Q: An aspartate on one of the target's helices meets both chains of this antibody Fv. The target is a helix-turn-helix XRE-family like protein: MDQMDSIAVRIRIAMARENVSARELATRTNLSESTIYKASKEENDEKTSLKTIRLLADALNVSAKWLACLE

The starting Fv has a heavy chain (HC) and a light chain (LC), each numbered sequentially: VH: EVQLLESGGGLVQPGGSLRLSCAASGFTFSLYGMSWVRQAPGKGLEWVSAISDSGSKTYYADSVKGRFTISRDNSKNTLYLQMNSLRAEDTAVYYCAKARPSSDSLDFWGQGTLVTVSS VL: DIVMTQSPDSLAVSLGERATINCKSSQSLFFSGLEINELAWYQQKPGQPPKLLIYWGSTRFSGVPDRFSGSGSGTDFTLTISSLQAEDVAVYYCQQTYSPVKTFGQGTKVEIK

Folding the sequences together gives this model.
């Protein structure tokens, strides 16, 4: 299994590319920092909701399909 | 503030060529896909072409495929449309538009530049 | 290409009343993997470029007033203006974003009755 195909890994890549903290991302998305931290951990990939993925993709300026590991 | 400024429109005879430019500012141009959309006088919107952020992928409407070439220069923050073999039906205002990476919707548009193809 | 058909071609609505615009696609725009409809709505006022209103079928773009809402799924979509204002006089376009080759509907002109 390739770590680069994980939702959590892609969230961290996108955050690094945008140079954005979990606090700032929480502000952009109206999600809690806790939700963002959980989404950024591979152990929680199956628990990250589609709504969270869509909100993060919007805020991080990436394809939602890519972030969800669907392309 | 995002700004897109098209230029290069004008009057050209059928069969002629024209190159449109779109100067971008207020965002990191190289991170976003771009599109050209045209509107004939008194008519609706027609999507023309799109290009990926790196320029590695290009897409065209069937009506322009083989005649128009979209390109970009990320070092100059500029999008281009090379239009060859122009026809009367290519007469339109041409808009440059920025794509949202998340949805591919076009969130910012330029003012447009008029291309008139007439003898 | 995915064909986008809007109805009506034009409508006249009294100030403060509801305007309803329909858009139908020749194939489903629903992406089940993310539960999104790949459909956008644009507003174009006379002499101006278009402006984005709605994406993903129902998500309002930043700064768009609450009176604008998108609904529908699959092949049938609706843009609703809940209380028409004078500044809402415009032509409205739907656009599918499902295919790399995008297409617009023909437009719906909204006027004050």
């Amino acid at each position: 299994m390739d770590q680069m195909d994980s939702i959590a890994v892609r969230i961290r890549i996108a955050m690094a590319r945008e140079n954005v903290s979990a606090r700032e991302l929480a502000t952009r998305t109206n999600l809690s920092e806790s939700t963002i931290y959980k989404a950024s951990k591979e152990e929680n990939d199956e628990k990250t909701s589609l709504k969270t993925i869509r909100l993060l993709a919007d805020a991080l300026n990436v394809s939602a399909k890519w972030l969800a590991c669907l392309e | 503030e995002v700004q897109l400024l098209e230029s290069g429109g004008g009057l050209v005879q059928p069969g002629g060529s024209l190159r449109l430019s779109c100067a971008a500012s207020g965002f990191t141009f190289s991170l976003y896909g771009m599109s050209w959309v045209r509107q004939a006088p008194g008519k609706g919107l027609e999507w023309v072409s799109a290009i990926s952020d790196s320029g590695s992928k290009t897409y065209y409407a069937d009506s322009v495929k083989g005649r128009f070439t979209i390109s970009r220069d990320n070092s100059k923050n500029t999008l281009y449309l090379q239009m060859n073999s122009l026809r009367a039906e290519d007469t339109a205002v041409y808009y440059c538009a920025k794509a949202r990476p998340s949805s591919d919707s076009l969130d910012f548009w330029g003012q447009g530049t008029l291309v008139t193809v007439s003898s | 290409d995915i064909v986008m058909t809007q109805s009506p071609d034009s409508l006249a609505v009294s100030l403060g009343e509801r305007a309803t615009i329909n858009c139908k696609s020749s194939q489903s725009l629903f992406f089940s993997g993310l539960e999104i409809n790949e459909l956008a709505w644009y507003q174009q006022k006379p002499g101006q470029p278009p402006k984005l209103l709605i994406y993903w079928g129902s998500t309002r773009f930043s700064g768009v007033p609450d009176r604008f809402s998108g609904s529908g799924s699959g092949t049938d979509f609706t843009l609703t203006i809940s209380s028409l204002q004078a500044e809402d006089v415009a032509v409205y376009y739907c656009q599918q974003t499902y295919s790399p080759v995008k297409t617009f509907g023909q437009g719906t002109k909204v006027e004050i009755k």

What surrounds that aspartate?

A: Target Asp58 contacts HC Arg100, HC Ser102, LC Tyr55 and LC Trp56. All structures and outcomes here are computed predictions, with no binding measured. Residues without a chain label belong to the target.

Q: What does HC p.Asp104Gly do? This CDR-H3 aspartate has no steady target contact.

A: It is predicted to destabilize the complex. Glycine makes no steady contact either, so the contacts offer no explanation, though the loop may become too flexible.

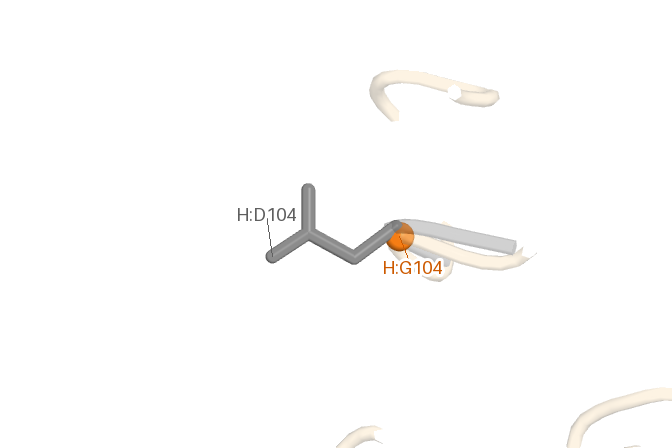
HC p.Asp104Gly, with no target residue near enough to draw; close-ups show old side chains gray, new ones orange and target residues blue. In every panel, a dashed line is a polar contact in that particular model; only those that persist from model to model count as bonds in the text.

Q: And HC p.Arg100Thr, where the CDR-H3 arginine forms a salt bridge with Asp58?

A: The modelled interaction gets weaker. Threonine has no lasting contact, probably being too short and lacking the charge to pair with Asp58.

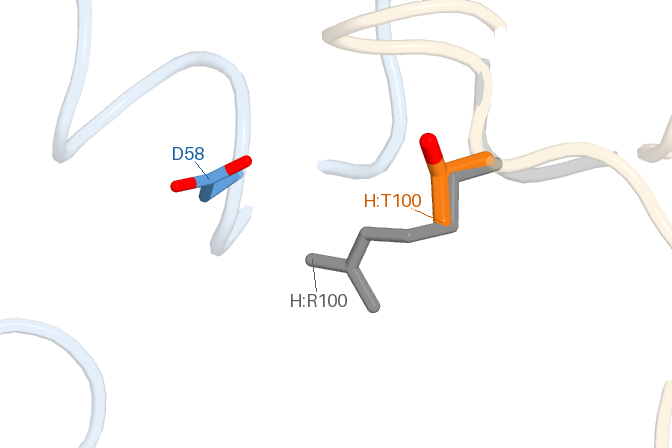
HC p.Arg100Thr beside target Asp58.

Q: What about HC p.Tyr32Phe + LC p.Tyr55Phe? These CDR-H1 and framework tyrosines touch and hydrogen-bond to Asn61 and Asp58, respectively.

A: This candidate scores about level with the start, which remains the running best. Both rings still touch their partners, but the hydrogen bonds go, along with two neighbouring packing contacts. The hydroxyls appear dispensable.

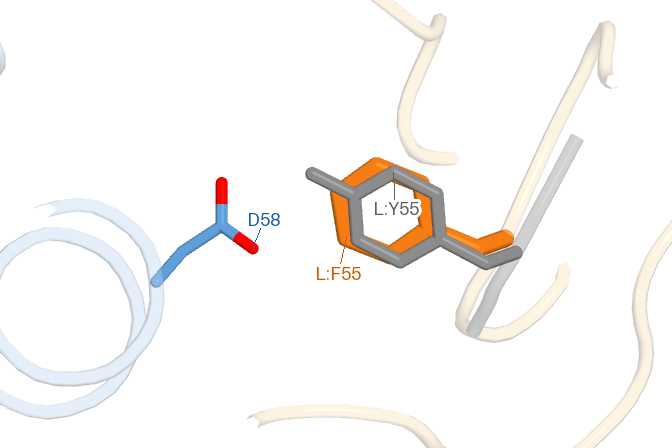
LC p.Tyr55Phe beside target Asp58.

Q: HC Pro101, in CDR-H3, rests against the loop residues Asn61 and Val62. How does HC p.Pro101His fare?

A: It scores far below the running best. Histidine keeps both contacts and LC Leu34 gains Leu70, so contacts alone don't explain it. A bulky aromatic ring may fit poorly here.

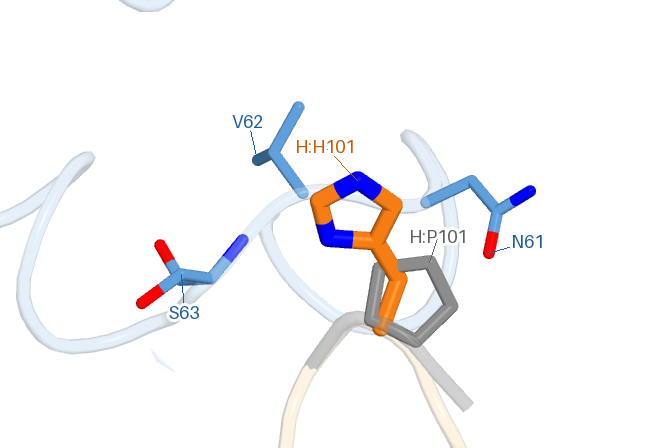
HC p.Pro101His with target Asn61, Val62 and Ser63.

Q: Consider HC p.Arg100Tyr + LC p.Leu34Trp. The arginine pairs with Asp58; the CDR-L1 leucine touches Ala64 and Lys65 and has a backbone hydrogen bond to Arg54.

A: The pair is predicted to destabilize the complex greatly. The Fv cannot be placed reliably, leaving the new contacts unknown. Lost charge or crowding by tryptophan could be responsible.

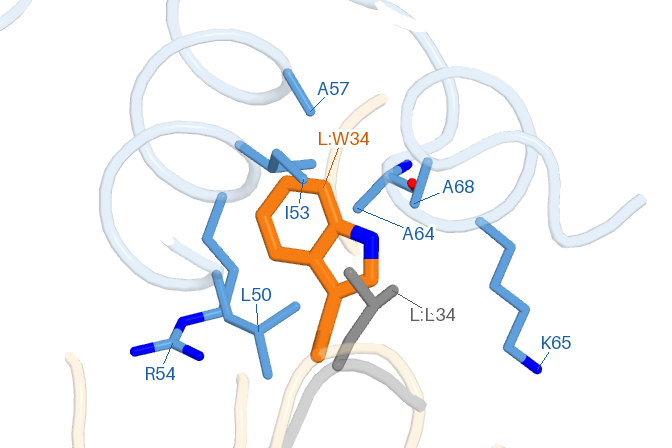
LC p.Leu34Trp, overlaid on the earlier design's pose, near target Arg54, Ala64 and Lys65.

Q: HC Leu31, in CDR-H1, has no steady partner. What happens with HC p.Leu31Arg?

A: The modelled interaction gets stronger, making this the running best. Arginine forms a salt bridge with Glu18, lies against Arg17 and hydrogen-bonds to its backbone. These gains apparently outweigh having two positive charges close together.

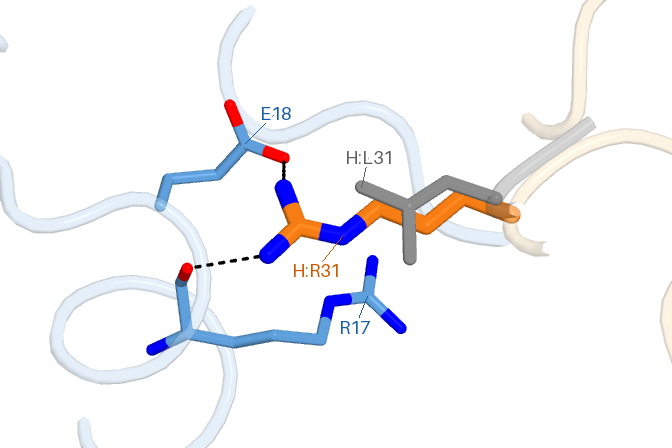
HC p.Leu31Arg with target Arg17 and Glu18.

Q: On that background, what of HC p.Arg100Lys + HC p.Ser105Thr? The arginine bridges to Asp58, while the CDR-H3 serine has no steady contact.

A: Together they are predicted to stabilize the complex, and both join the running best. Lysine keeps the salt bridge, threonine stays uninvolved, and HC Ser102 gains a backbone hydrogen bond with Ala64. The loop may sit better, though neither mutation can be credited alone.

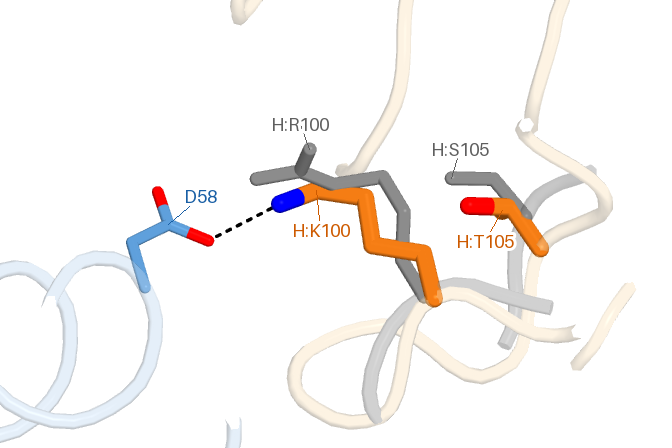
HC p.Arg100Lys + HC p.Ser105Thr with target Asp58.

Q: How about HC p.Ser102Asn + LC p.Tyr55Lys? Both old residues touch and hydrogen-bond to Asp58. The CDR-H3 serine also touches Ala57 and makes backbone-to-backbone hydrogen bonds with Val62 and Ala64.

A: The candidate scores far below the running best. Lysine forms a salt bridge with Asp58, and asparagine keeps the Ala57 and Asp58 contacts, but both backbone bonds vanish and LC Trp56 leaves Asp58. A larger side chain may push CDR-H3 away, although the lost tyrosine ring could also matter.

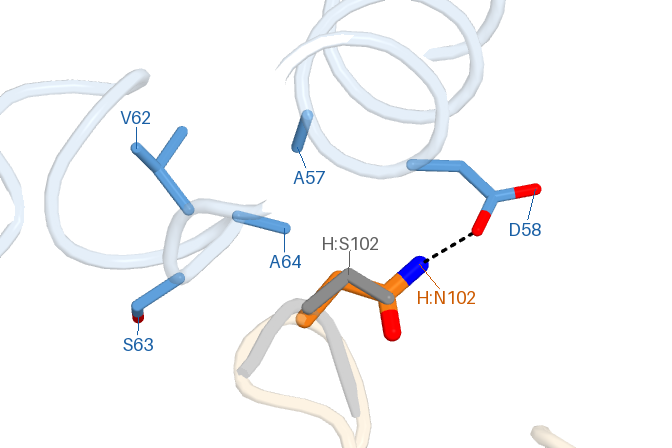
HC p.Ser102Asn among target Ala57, Asp58, Val62 and Ala64.

Q: And HC p.Pro101Met + LC p.Phe31Glu? The proline meets Asn61 and Val62; the CDR-L1 phenylalanine lies against Lys65 and Leu70.

A: The modelled interaction is essentially unchanged, so neither is kept. Methionine retains proline's contacts and adds a backbone hydrogen bond with Ser63. Glutamate touches only Leu70, without pairing with Lys65, while LC Leu34 gains Ala68 and Leu70. Gains and losses may cancel.

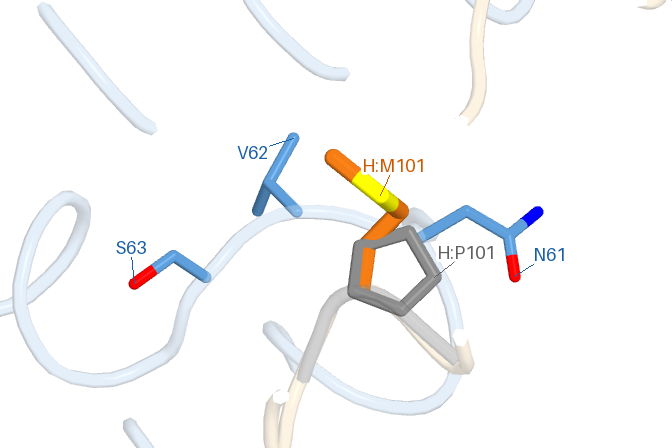
HC p.Pro101Met with target Asn61, Val62 and Ser63.

Q: What comes of HC p.Tyr32Met + HC p.Ser102Thr? The tyrosine now only grazes Asn61, while the serine contacts Ala57, Asp58, Val62 and Ala64.

A: The modelled interaction gets much weaker. Methionine likewise grazes Asn61. Threonine keeps Ala57 and Asp58 but loses both backbone bonds, and LC Ile36 and LC Trp56 lose contact with Arg54 and Asp58, respectively. The extra methyl may leave too little room, though its effect isn't isolated.

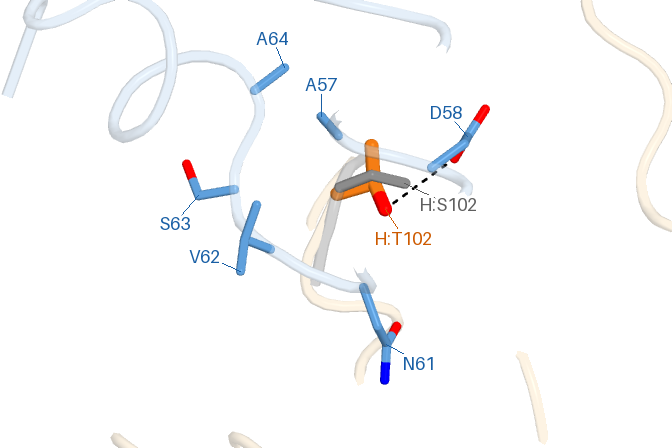
HC p.Ser102Thr near target Ala57, Asp58, Asn61, Val62 and Ala64.

Q: Take HC p.Arg31Ala + HC p.Ser102Thr. The arginine engages Arg17 and Glu18, and the serine has those same four partners.

A: This scores far below the running best. Alanine holds neither of arginine's partners, and threonine again loses the backbone bonds. Both losses plausibly contribute.

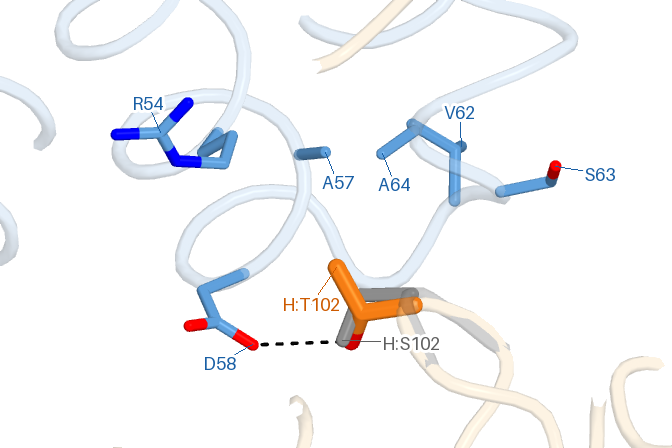
HC p.Ser102Thr near target Arg54, Ala57, Asp58, Val62 and Ala64.

Q: What does HC p.Pro101Phe do to the contact with Asn61 and Val62?

A: It is predicted to destabilize the complex sharply. Phenylalanine still touches both, but HC Arg31 loses its hydrogen bond to Arg17, and HC Ser102 its bond to Val62. With histidine also costly and methionine tolerated in a pair, rigid bulk seems a likelier problem than losing proline.

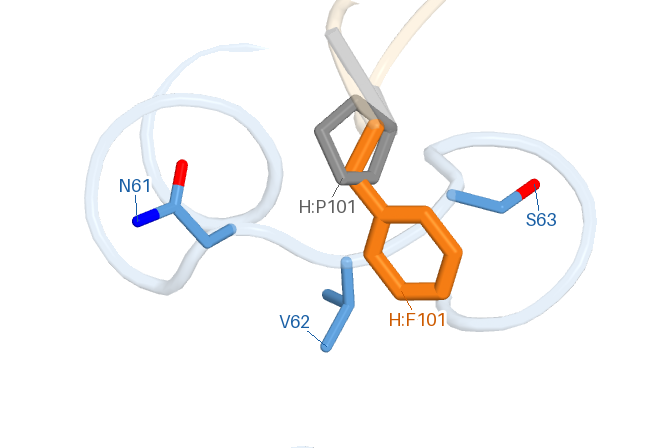
HC p.Pro101Phe with target Asn61, Val62 and Ser63.

Q: In CDR-L1, LC Leu34 contacts Arg54, Ala64 and Lys65, and LC Glu38 forms a salt bridge with Lys65. What about LC p.Leu34Ile + LC p.Glu38Gln?

A: The modelled interaction becomes far weaker, with no dependable pose to read contacts from. Glutamine removes a charge and isoleucine branches nearer the backbone; either might unsettle this patch.

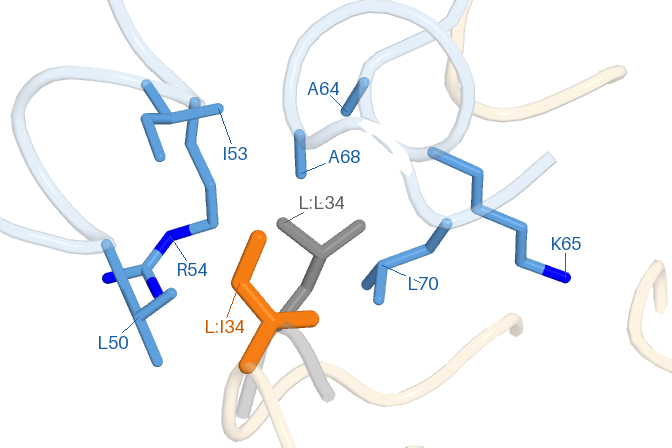
LC p.Leu34Ile, overlaid on the earlier design's pose, near target Arg54, Ala64 and Lys65.

Q: And HC p.Arg31Asn + LC p.Phe31Leu? The arginine meets Arg17 and Glu18, the phenylalanine Lys65 and Leu70.

A: The candidate scores below the running best. Leucine preserves both contacts, whereas asparagine makes no steady ones. Losing arginine is the likelier cause, given its benefit as a single mutation.

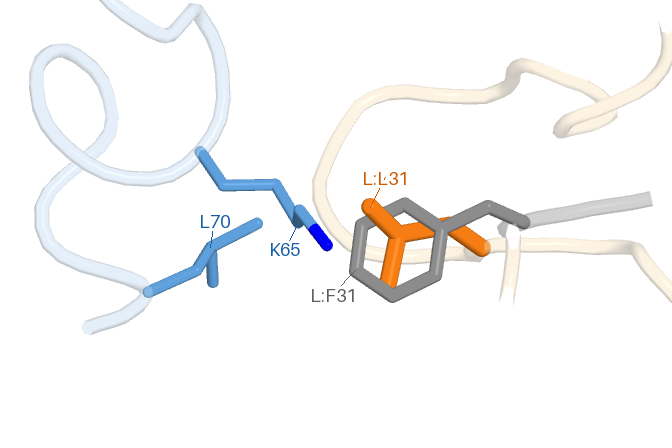
LC p.Phe31Leu with target Lys65 and Leu70.

Q: How does HC p.Lys100His + LC p.Leu34Val fare? The lysine pairs with Asp58, and the leucine contacts Arg54, Ala64 and Lys65.

A: It is predicted to destabilize the complex. Histidine, usually uncharged, only brushes Asp58, and the shorter valine keeps Arg54 and Ala64 but loses Lys65. HC Ser102 also loses Val62, and LC Trp56 loses Ala64. Either mutation could account for the drop.

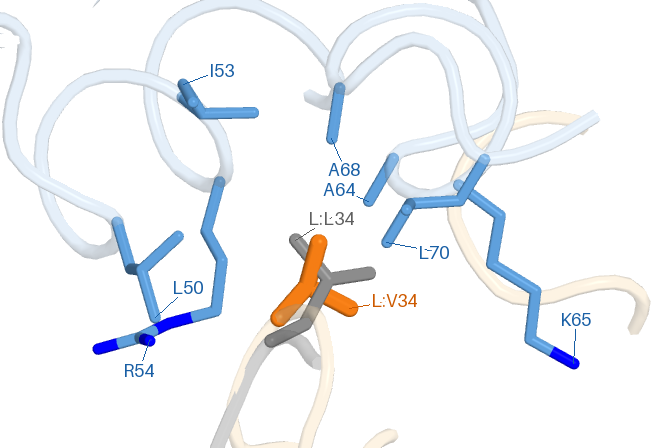
LC p.Leu34Val near target Arg54, Ala64 and Lys65.

Q: Which design is best overall?

A: The one carrying HC p.Leu31Arg + HC p.Arg100Lys + HC p.Ser105Thr, which scores far above the start and has a confidently predicted interface: VH: EVQLLESGGGLVQPGGSLRLSCAASGFTFSRYGMSWVRQAPGKGLEWVSAISDSGSKTYYADSVKGRFTISRDNSKNTLYLQMNSLRAEDTAVYYCAKAKPSSDTLDFWGQGTLVTVSS VL: DIVMTQSPDSLAVSLGERATINCKSSQSLFFSGLEINELAWYQQKPGQPPKLLIYWGSTRFSGVPDRFSGSGSGTDFTLTISSLQAEDVAVYYCQQTYSPVKTFGQGTKVEIK

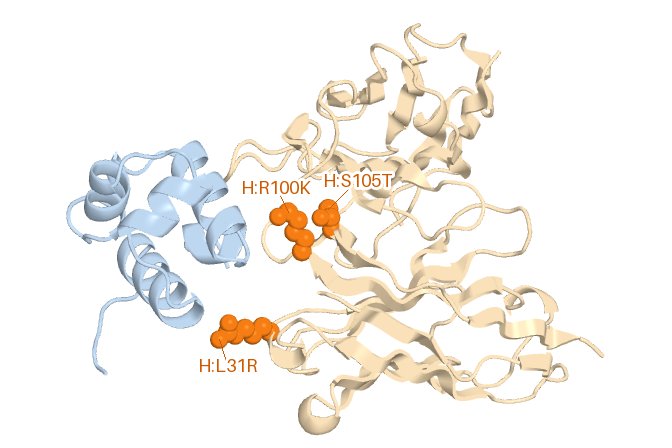
The final complex, target pale blue and binder pale orange, with side chains that differ from the start as orange spheres.

Q: What does this target want from a binder?

A: The predictions favor long, positive side chains facing its acids: arginine at HC 31 for Glu18, and lysine or arginine at HC 100 for Asp58. They favor a small serine at HC 102, bonded to the backbone of Val62 and Ala64, and proline, or possibly methionine, at HC 101.

On the light chain, the favored design keeps Leu34 against Ala64 and Lys65, Glu38 paired with Lys65, and aromatic rings at LC 55 and LC 56 against Asp58. That evidence is less direct, since light-chain mutations come only in pairs and LC Trp56 is never varied.

The predictions argue against aromatic rings at HC 101, glycine at HC 104 and losing the charge at HC 31 or HC 100. From paired mutations only, they also disfavor enlarging HC Ser102 or replacing LC Leu34.